# Mutations in a nanobody against a DUF4280 domain-containing protein

Target, a DUF4280 domain-containing protein from *Paenibacillus*, numbered sequentially: MSGGGNESATIIAGQGASESYVVAGAIISCNWGTKRMRLKTPLSHGVYIQKQAQLNIGDYMLGTNIMPFERCMSQSNPAVVAAGGIAPCTPIIALPWTNGKTETKVGGLPALLNCSKNSCLYCGTISIEDDGQGV

Starting nanobody, also numbered sequentially along the chain: QVQLVESGGGLVQPGGSLRLSCAASGSTFRFYYMGWYRQAPGEQRESVASMNYHGGTNYADSVKGRFTISRDNAKNTVALQMNSLKPEDTAVYYCHAEDSGVDPGDNYWGQGTQVTVSS

Predicted complex (target, then binder):
């Protein structure tokens, strides 16, 4: 239930396990963002872990699954450059999450894992910091 | 509640260096978006440098290449190394902290430390 090494909240399934499934309510961040956000799914894929909707690598749509990370600090973002180093986060996320669990399908797509990554066209890396299963 | 205490200000000649430090109290420092601002008399407070909790940085154009922000999460401190100081860098420098958690949070300001660059 708990993570290993007490950095901990993003690692589940035994002592410091390297992989865990991700559910709605998981905490994500962008390395150029100023605020962490929760992953959402308005419509479940019909698969649940302890009553929490399980997610898949297709759960990456802006405004549906991924909310803006408040402000952006990426110099690859023209609005950030124009505003002198920080501007509202307007992520462009064009591809599914990488590093899903190909052996486990949720809604016909690989299950989302805590080690899955995504990216924003403005060179932000989107990581899962908490898989959501402890809420 | 977070309290921020700046130190390291002073008088320095043009071309000199200073290192500002900001000590933060509180239990969740590692999740804070940290920044340094400055305000000269009669002017608006302006952002100088900032760092998100992943270590991503932003600098005002006027200080790029001369100032470096850094943080030490074990000691709950953020620092601003100021090199090649110019008279226009003269201002009160303020430490600022903002919670980057998923819930709404407050932001906090230090009391300020004076930096004066004069021959």
């Amino acid at each position: 239930m708990s993570g290993g090494g007490n950095e901990s909240a993003t690692i589940i399934a035994g002592q410091g396990a390297s992989e865990s499934y991700v559910v709605a309510g998981a905490i994500i961040s962008c390395n150029w963002g100023t605020k962490r956000m929760r992953l959402k799914t308005p419509l479940s894929h019909g698969v649940y872990i302890q009553k929490q909707a399980q997610l898949n690598i297709g759960d990456y749509m802006l405004g549906t699954n991924i909310m803006p990370f408040e402000r952006c600090m990426s110099q690859s973002n023209p609005a950030v450059v124009a505003a002198g180093g920080i501007a509202p986060c307007t992520p462009i996320i064009a591809l599914p999450w990488t590093n899903g669990k190909t052996e486990t399908k949720v809604g016909g797509l690989p299950a989302l894992l805590n080690c899955s990554k995504n990216s924003c066209l403005y060179c932000g890396t989107i990581s899962i910091e908490d898989d959501g299963q402890g809420v | 509640q977070v309290q921020l205490v700046e130190s390291g200000g002073g008088l320095v000649q043009p071309g000199g260096s200073l290192r500002l430090s900001c000590a933060a109290s509180g239990s969740t420092f590692r999740f804070y978006y940290m920044g340094w601002y400055r305000q000269a008399p009669g002017e608006q407070r302006e952002s100088v440098a900032s760092m998100n909790y992943h270590g991503g940085t932003n600098y005002a154009d006027s200080v790029k290449g001369r100032f470096t922000i850094s943080r030490d999460n074990a000691k709950n401190t953020v620092a601003l190394q100021m090199n090649s100081l110019k008279p226009e860098d003269t201002a009160v420098y303020y430490c600022h902290a903002e919670d980057s958690g998923v819930d709404p949070g407050d932001n906090y300001w230090g009391q300020g430390t004076q930096v004066t660059v004069s021959s």

The structures and binding effects described here were all calculated; none was measured.

## 1. p.Tyr53Lys and p.Val102Asn

Tyr53, in the nanobody's CDR2, packed on the target's Arg36 and Glu129 and hydrogen-bonded to Glu129. Val102, in CDR3, lay against the target's Ile27, Arg36, Met37 and Arg38. With both mutations, the modelled interaction got much weaker, and the starting sequence remained the working design. No dependable binding arrangement was predicted, so the new contacts are unknown. Lys53 may have suffered from bringing positive charge near Arg36, but the pair does not show which mutation did the harm.

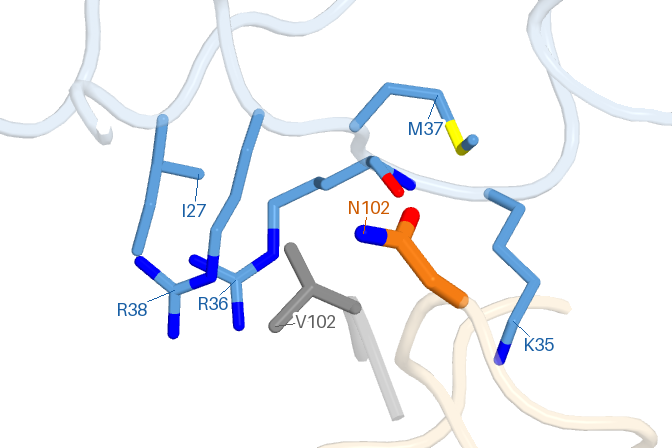
Close-up of p.Val102Asn laid onto the earlier design's pose, with the old side chain gray, the new one orange, and target residues Ile27, Lys35, Arg36, Met37 and Arg38 blue. In every panel, a dashed line is a polar contact in that particular model; the discussion ignores those that don't recur across predictions.

## 2. p.Asn52Val and p.Asp103Gln

Asn52, in CDR2, used its side chain to hydrogen-bond to the backbone of the target's Asn31 and Gly33, and it also packed on Met73. Asp103, in CDR3, hydrogen-bonded through its own backbone to the target's Lys35. This trial left the modelled interaction much weaker, and neither mutation was kept. Again, the prediction settled on no reliable pose. Val52 could not have replaced the side-chain hydrogen bonds, a likely handicap, although the contribution of Gln103 cannot be separated.

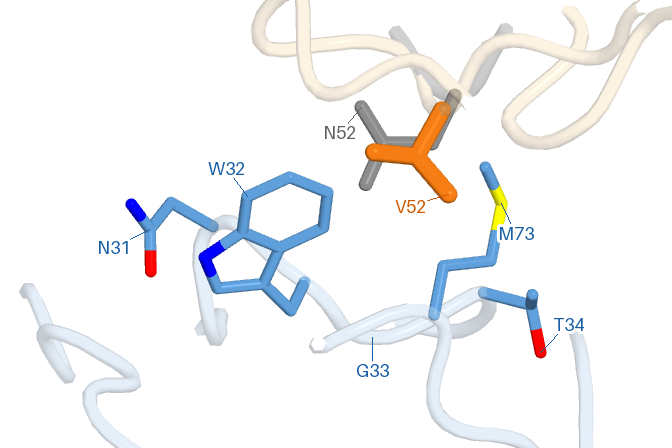
Close-up of p.Asn52Val, with target residues Asn31, Trp32, Gly33, Thr34 and Met73.

## 3. p.Ser100Met

Ser100, in CDR3, paired backbone to backbone with the target's Arg36. Replacing it with Met made the modelled interaction much weaker, so Ser100 stayed. The model offered no trustworthy placement for the variant. A long, nonpolar side chain was probably a poor match for surroundings that included the target's charged Lys35 and Arg36.

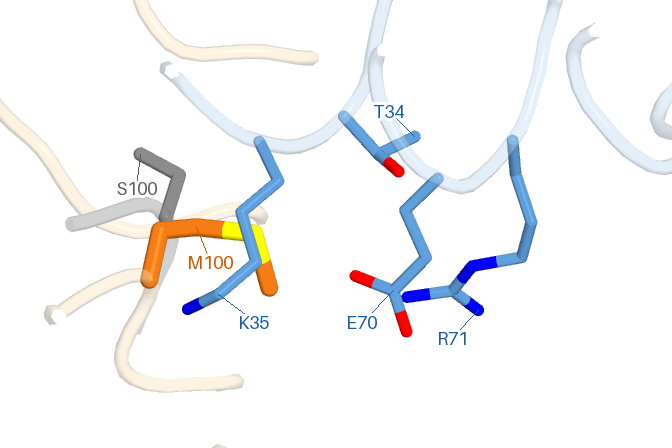
Close-up of p.Ser100Met laid onto the earlier design's pose, with target residues Thr34, Lys35, Glu70 and Arg71.

## 4. p.Asn52Asp

This mutation returned to Asn52 and its hydrogen bonds to the backbone of the target's Asn31 and Gly33, this time on its own. The modelled interaction again got much weaker, and Asn52 was retained. No pose could be relied on. Asp is close to Asn in size but carries a charge and lacks the amide, which suggests that the neutral amide itself mattered here.

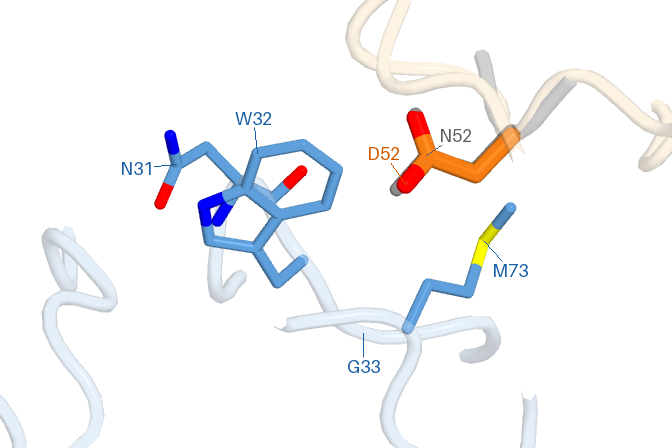
Close-up of p.Asn52Asp laid onto the earlier design's pose, with target residues Asn31, Trp32, Gly33 and Met73.

## 5. p.Ser100Asp

Ser100 still had only its backbone pairing with the target's Arg36. With Asp in its place, the modelled interaction got stronger, and p.Ser100Asp entered the working design. Asp100 kept the backbone pairing and added a salt bridge to Arg36, while the neighboring Asp99 formed one with the target's Lys35. Val102 lost its packing on Met37 and Arg38, and Gly101 lost a backbone hydrogen bond to Lys35. The negative charge probably suited this basic stretch of the target.

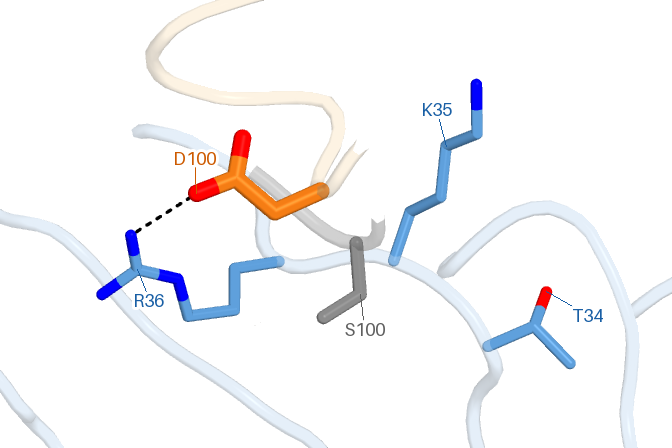
Close-up of p.Ser100Asp, with target residues Thr34, Lys35 and Arg36.

## 6. p.His54Leu and p.Gly56Lys

His54, in CDR2, hydrogen-bonded to the target's Ser29 and packed on Asn31. Gly56, in the same loop, made only slight contact with the target's Trp32 and Met73. Together, the two mutations produced a much weaker modelled interaction, and both were dropped. The variant's pose was too uncertain to read contacts from. Leu54 could not have kept the hydrogen bond to Ser29, which may have contributed, but the trial did not isolate it.

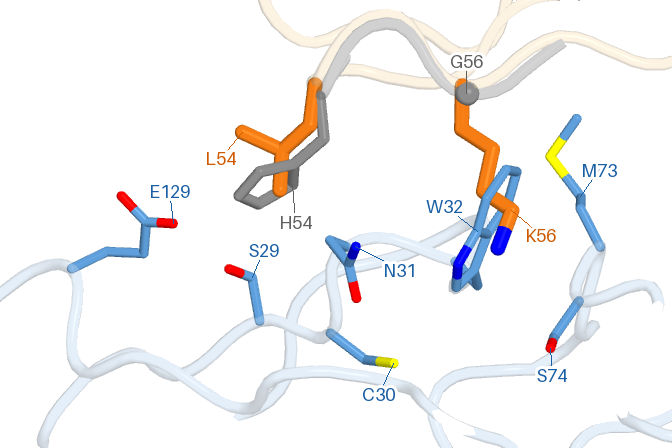
Close-up of p.His54Leu and p.Gly56Lys laid onto the earlier design's pose, with target residues Ser29, Cys30, Asn31, Trp32, Met73, Ser74 and Glu129.

## 7. p.Asn58Val and p.Asp99Asn

Asn58, in CDR2, packed on the target's Gly85, and Asp99, in CDR3, held its salt bridge with the target's Lys35. The double mutant showed a stronger modelled interaction, and both changes were carried forward. Val58 touched Met73 as well as Gly85, while Asn99 exchanged the salt bridge for a backbone hydrogen bond to Lys35. Nonpolar Val58 was plausibly a better partner for Met73, but the gain belongs to the pair.

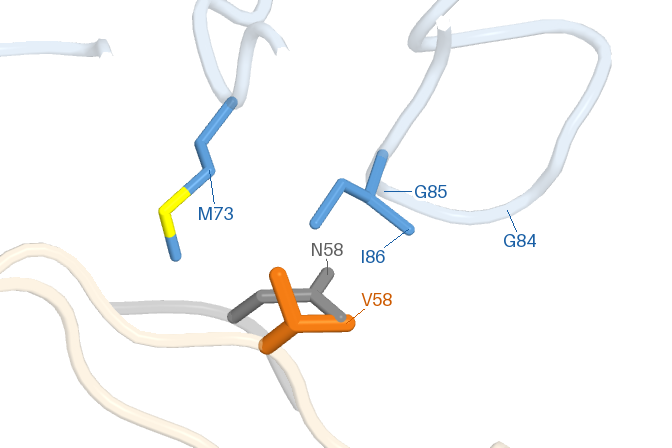
Close-up of p.Asn58Val, with target residues Met73, Gly84, Gly85 and Ile86.

## 8. p.Asp100Gln

Asp100 now held both its backbone pairing and its salt bridge with the target's Arg36. Substituting Gln made the modelled interaction weaker, and Asp100 was kept. Gln100 preserved the backbone pairing, packed on the target's Thr34, and hydrogen-bonded through its side chain to the backbone of Gly33 and Thr34. These extra contacts evidently did not make up for the change, probably because the salt bridge was gone.

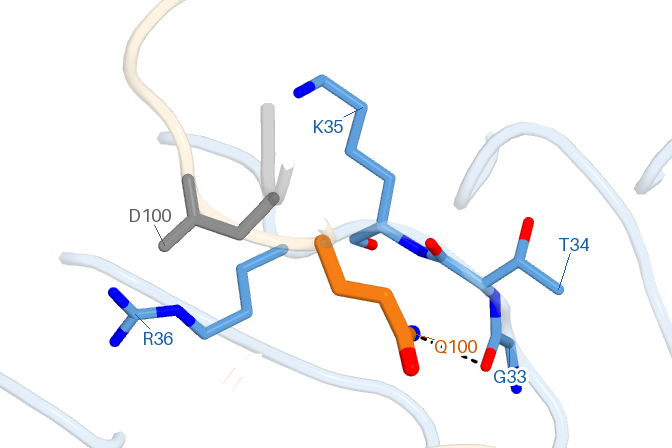
Close-up of p.Asp100Gln, with target residues Gly33, Thr34, Lys35 and Arg36.

## 9. p.Tyr53Phe

In the working design, Tyr53 packed on the target's Ser29, Gly33, Thr34, Lys35 and Arg36, and its side chain hydrogen-bonded to the backbone of Cys30 and Lys35. Phe removed only the hydroxyl. The modelled interaction was essentially unchanged, and Tyr53 stayed for the time being. Phe53 kept its packing on Ser29 and Arg36 but lost the other contacts, so the aromatic ring probably mattered more than the hydroxyl.

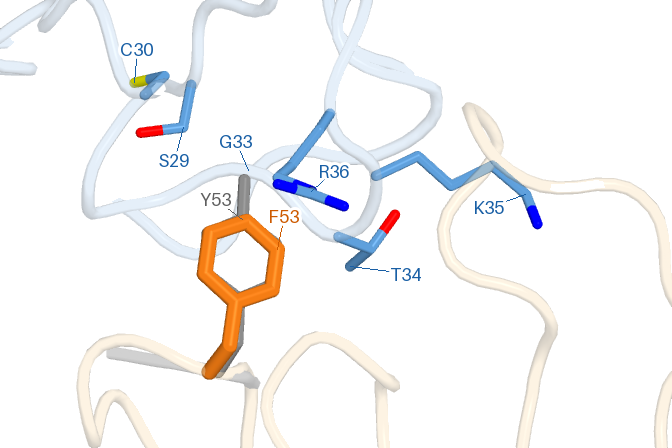
Close-up of p.Tyr53Phe, with target residues Ser29, Cys30, Gly33, Thr34, Lys35 and Arg36.

## 10. p.Tyr33Asn and p.Gly56Asn

Tyr33, in CDR1, packed on the target's Thr34, Met73 and Ile86, while Gly56 still made only slight contact with Trp32 and Met73. With both replaced by Asn, the modelled interaction became much weaker, and the working design did not change. No firm pose emerged. Losing the large aromatic side chain at position 33 was a likely cause, though the effect of Asn56 was not separated.

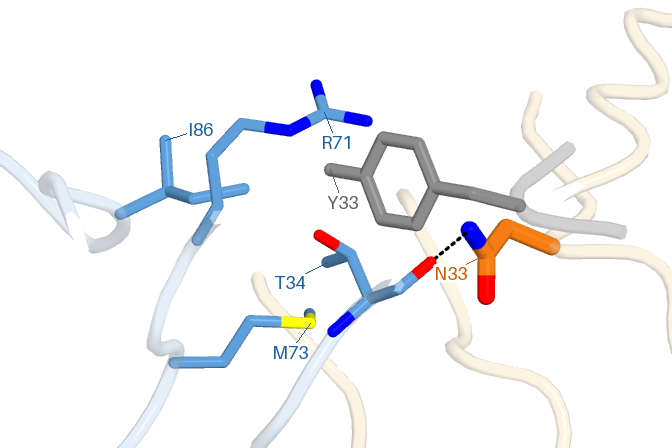
Close-up of p.Tyr33Asn, with target residues Thr34, Arg71, Met73 and Ile86.

## 11. p.Tyr53Phe and p.Gly56Lys

Tyr53 had the broad packing and backbone hydrogen bonds described in trial 9, and Gly56 had little contact of its own. Combined, the mutations gave a stronger modelled interaction, and both joined the working design. Phe53 packed on the target's Ser29 and Arg36, Lys56 packed on Trp32 and Met73, and Asn99 lost its backbone hydrogen bond to Lys35. Since p.Tyr53Phe alone had made no real difference, the gain probably depended on Lys56, whose long side chain could reach surface that Gly could not.

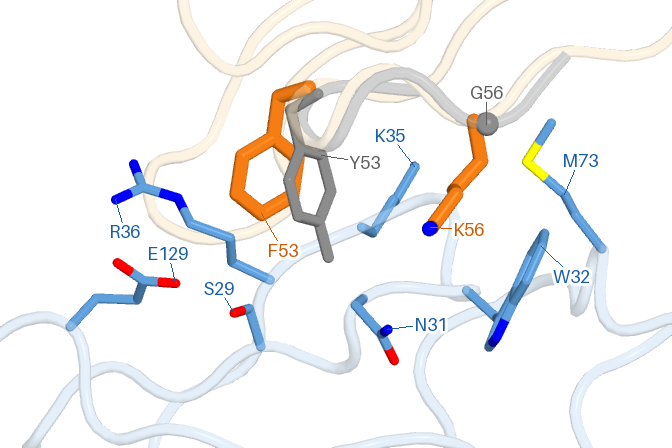
Close-up of p.Tyr53Phe and p.Gly56Lys, with target residues Ser29, Asn31, Trp32, Lys35, Arg36, Met73 and Glu129.

## 12. p.Tyr33Glu

Tyr33 now packed on the target's Thr34, Arg71, Met73 and Ile86. Changing it to Glu left the modelled interaction much weaker, and Tyr33 was retained. Glu33 formed a salt bridge with Arg71 but otherwise packed only on Thr34. Elsewhere, Lys56 lost its packing on Met73, and Asp100 lost its backbone pairing with Arg36. One new salt bridge probably could not replace the aromatic packing on Met73 and Ile86.

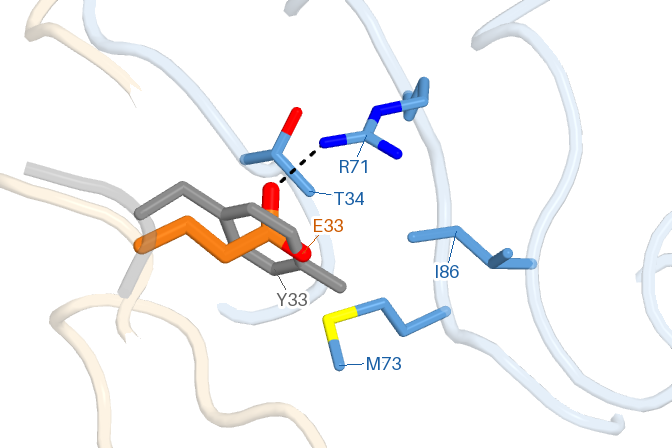
Close-up of p.Tyr33Glu, with target residues Thr34, Arg71, Met73 and Ile86.

## 13. p.Phe31Asp

Phe31, in CDR1, packed on the target's Arg36. With Asp there, the modelled interaction again got much weaker, and Phe31 stayed. Asp31 did form a salt bridge with Arg36, but Tyr33 lost its contact with Ile86, and Asp103 lost a salt bridge with the target's Arg38. The bulk of the aromatic ring was probably worth more here than an added negative charge.

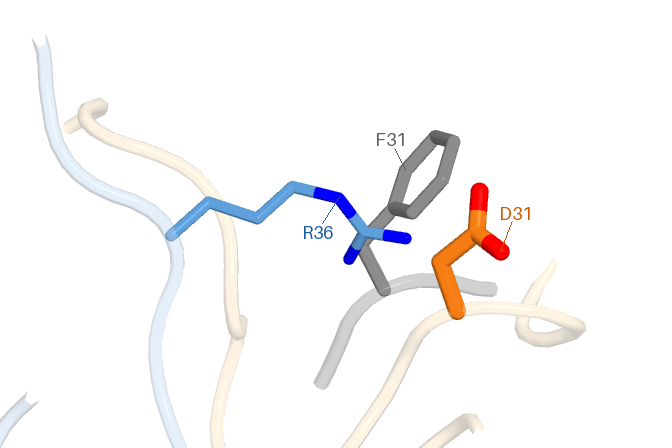
Close-up of p.Phe31Asp, with target residue Arg36.

## 14. p.Asn99Tyr

By this stage, Asn99 only grazed the target's Lys35. Swapping in the much larger Tyr left the modelled interaction about as strong as before, and Asn99 was kept. Tyr99 also made only marginal contact with Lys35, so this side chain probably lay largely outside the interface.

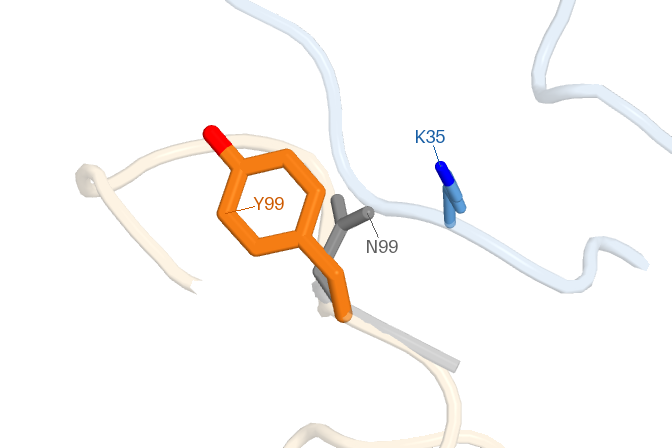
Close-up of p.Asn99Tyr, with target residue Lys35.

## 15. p.Phe31Lys and p.Glu98Asn

Phe31 packed on the target's Arg36. Glu98, in CDR3, formed a salt bridge with the target's Arg71 despite lying near the like-charged Glu70. The pair made the modelled interaction weaker, and neither mutation was adopted. Lys31 still packed on Arg36, now with like charges close together, and formed a salt bridge with Glu129; Asn98 hydrogen-bonded to Glu70. The lost salt bridge to Arg71 may have counted against the variant, but the two effects cannot be divided.

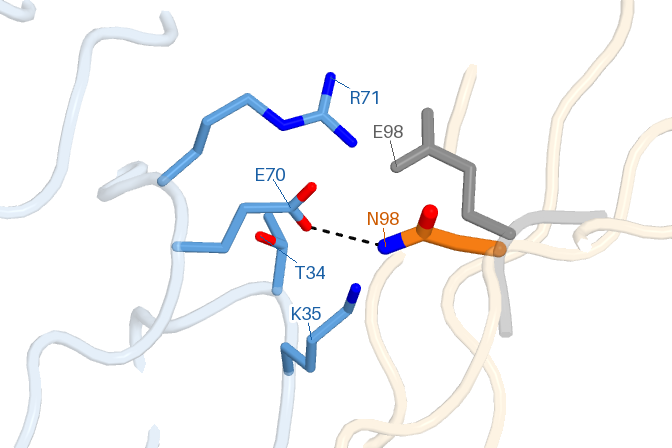
Close-up of p.Glu98Asn, with target residues Thr34, Lys35, Glu70 and Arg71.

## 16. p.Glu98Met

Here Glu98, with its salt bridge to the target's Arg71, was changed alone. The modelled interaction got weaker, and Glu98 remained. Met98 packed on the target's Lys35, and Val102 gained contacts with Met37 and Arg38, but Asp103 lost its salt bridge with Arg38. Giving up the charge that paired with Arg71 was probably costly, even with Glu70 nearby.

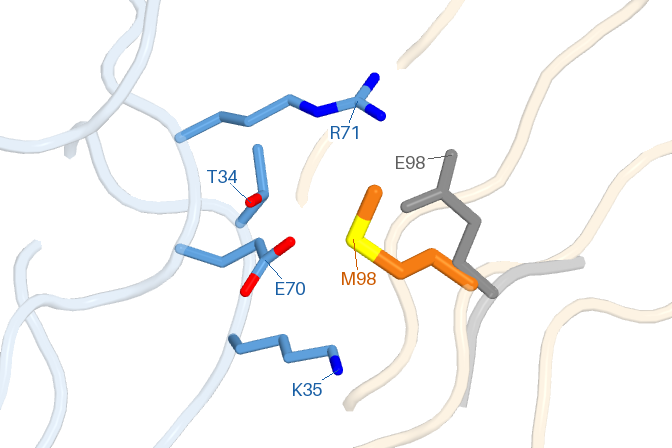
Close-up of p.Glu98Met, with target residues Thr34, Lys35, Glu70 and Arg71.

## The final design

The working design after trial 11 was the overall best. It carried p.Tyr53Phe, p.Gly56Lys, p.Asn58Val, p.Asp99Asn and p.Ser100Asp, and its modelled interaction was much stronger than that of the starting nanobody.

Final nanobody: QVQLVESGGGLVQPGGSLRLSCAASGSTFRFYYMGWYRQAPGEQRESVASMNFHGKTVYADSVKGRFTISRDNAKNTVALQMNSLKPEDTAVYYCHAENDGVDPGDNYWGQGTQVTVSS

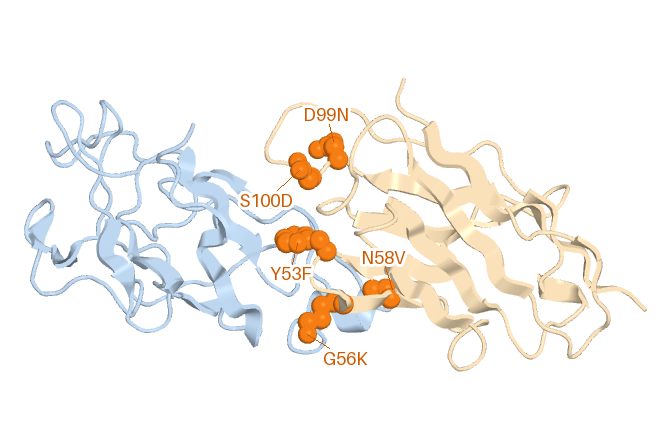
The whole final complex, with the target pale blue, the nanobody pale orange, and the side chains that differ from the start shown as orange spheres.

## What this target wants from a binder

The predictions favored aromatic side chains at three nanobody positions. Tyr33 covered the target's Met73 and Ile86, and Phe31 packed on Arg36; putting an acid at either position was costly even though it formed a salt bridge. Position 53 accepted Tyr or Phe about equally, while Lys there failed only in a pair.

Position 52 called for Asn, whose side chain reached the backbone of the target's Asn31 and Gly33; neither Asp nor, in a pair, Val served. In CDR3, acids suited the target's basic residues: Asp100 facing Arg36 and Glu98 facing Arg71. Neutral replacements at these two positions were weaker, though Asn98 was tried only in a pair. Position 99 tolerated change.

Along the edge of CDR2, Lys56 over Trp32 and Met73 appeared helpful beside Phe53, and Val58 near Met73 and Gly85 was a reasonable choice, though its benefit was never isolated. His54, Val102 and Asp103 were best left alone, with less certainty, because each was changed only alongside another residue. Above all, the predictions advised against trading aromatic packing for a single new salt bridge, and against removing the acids that faced the target's arginines.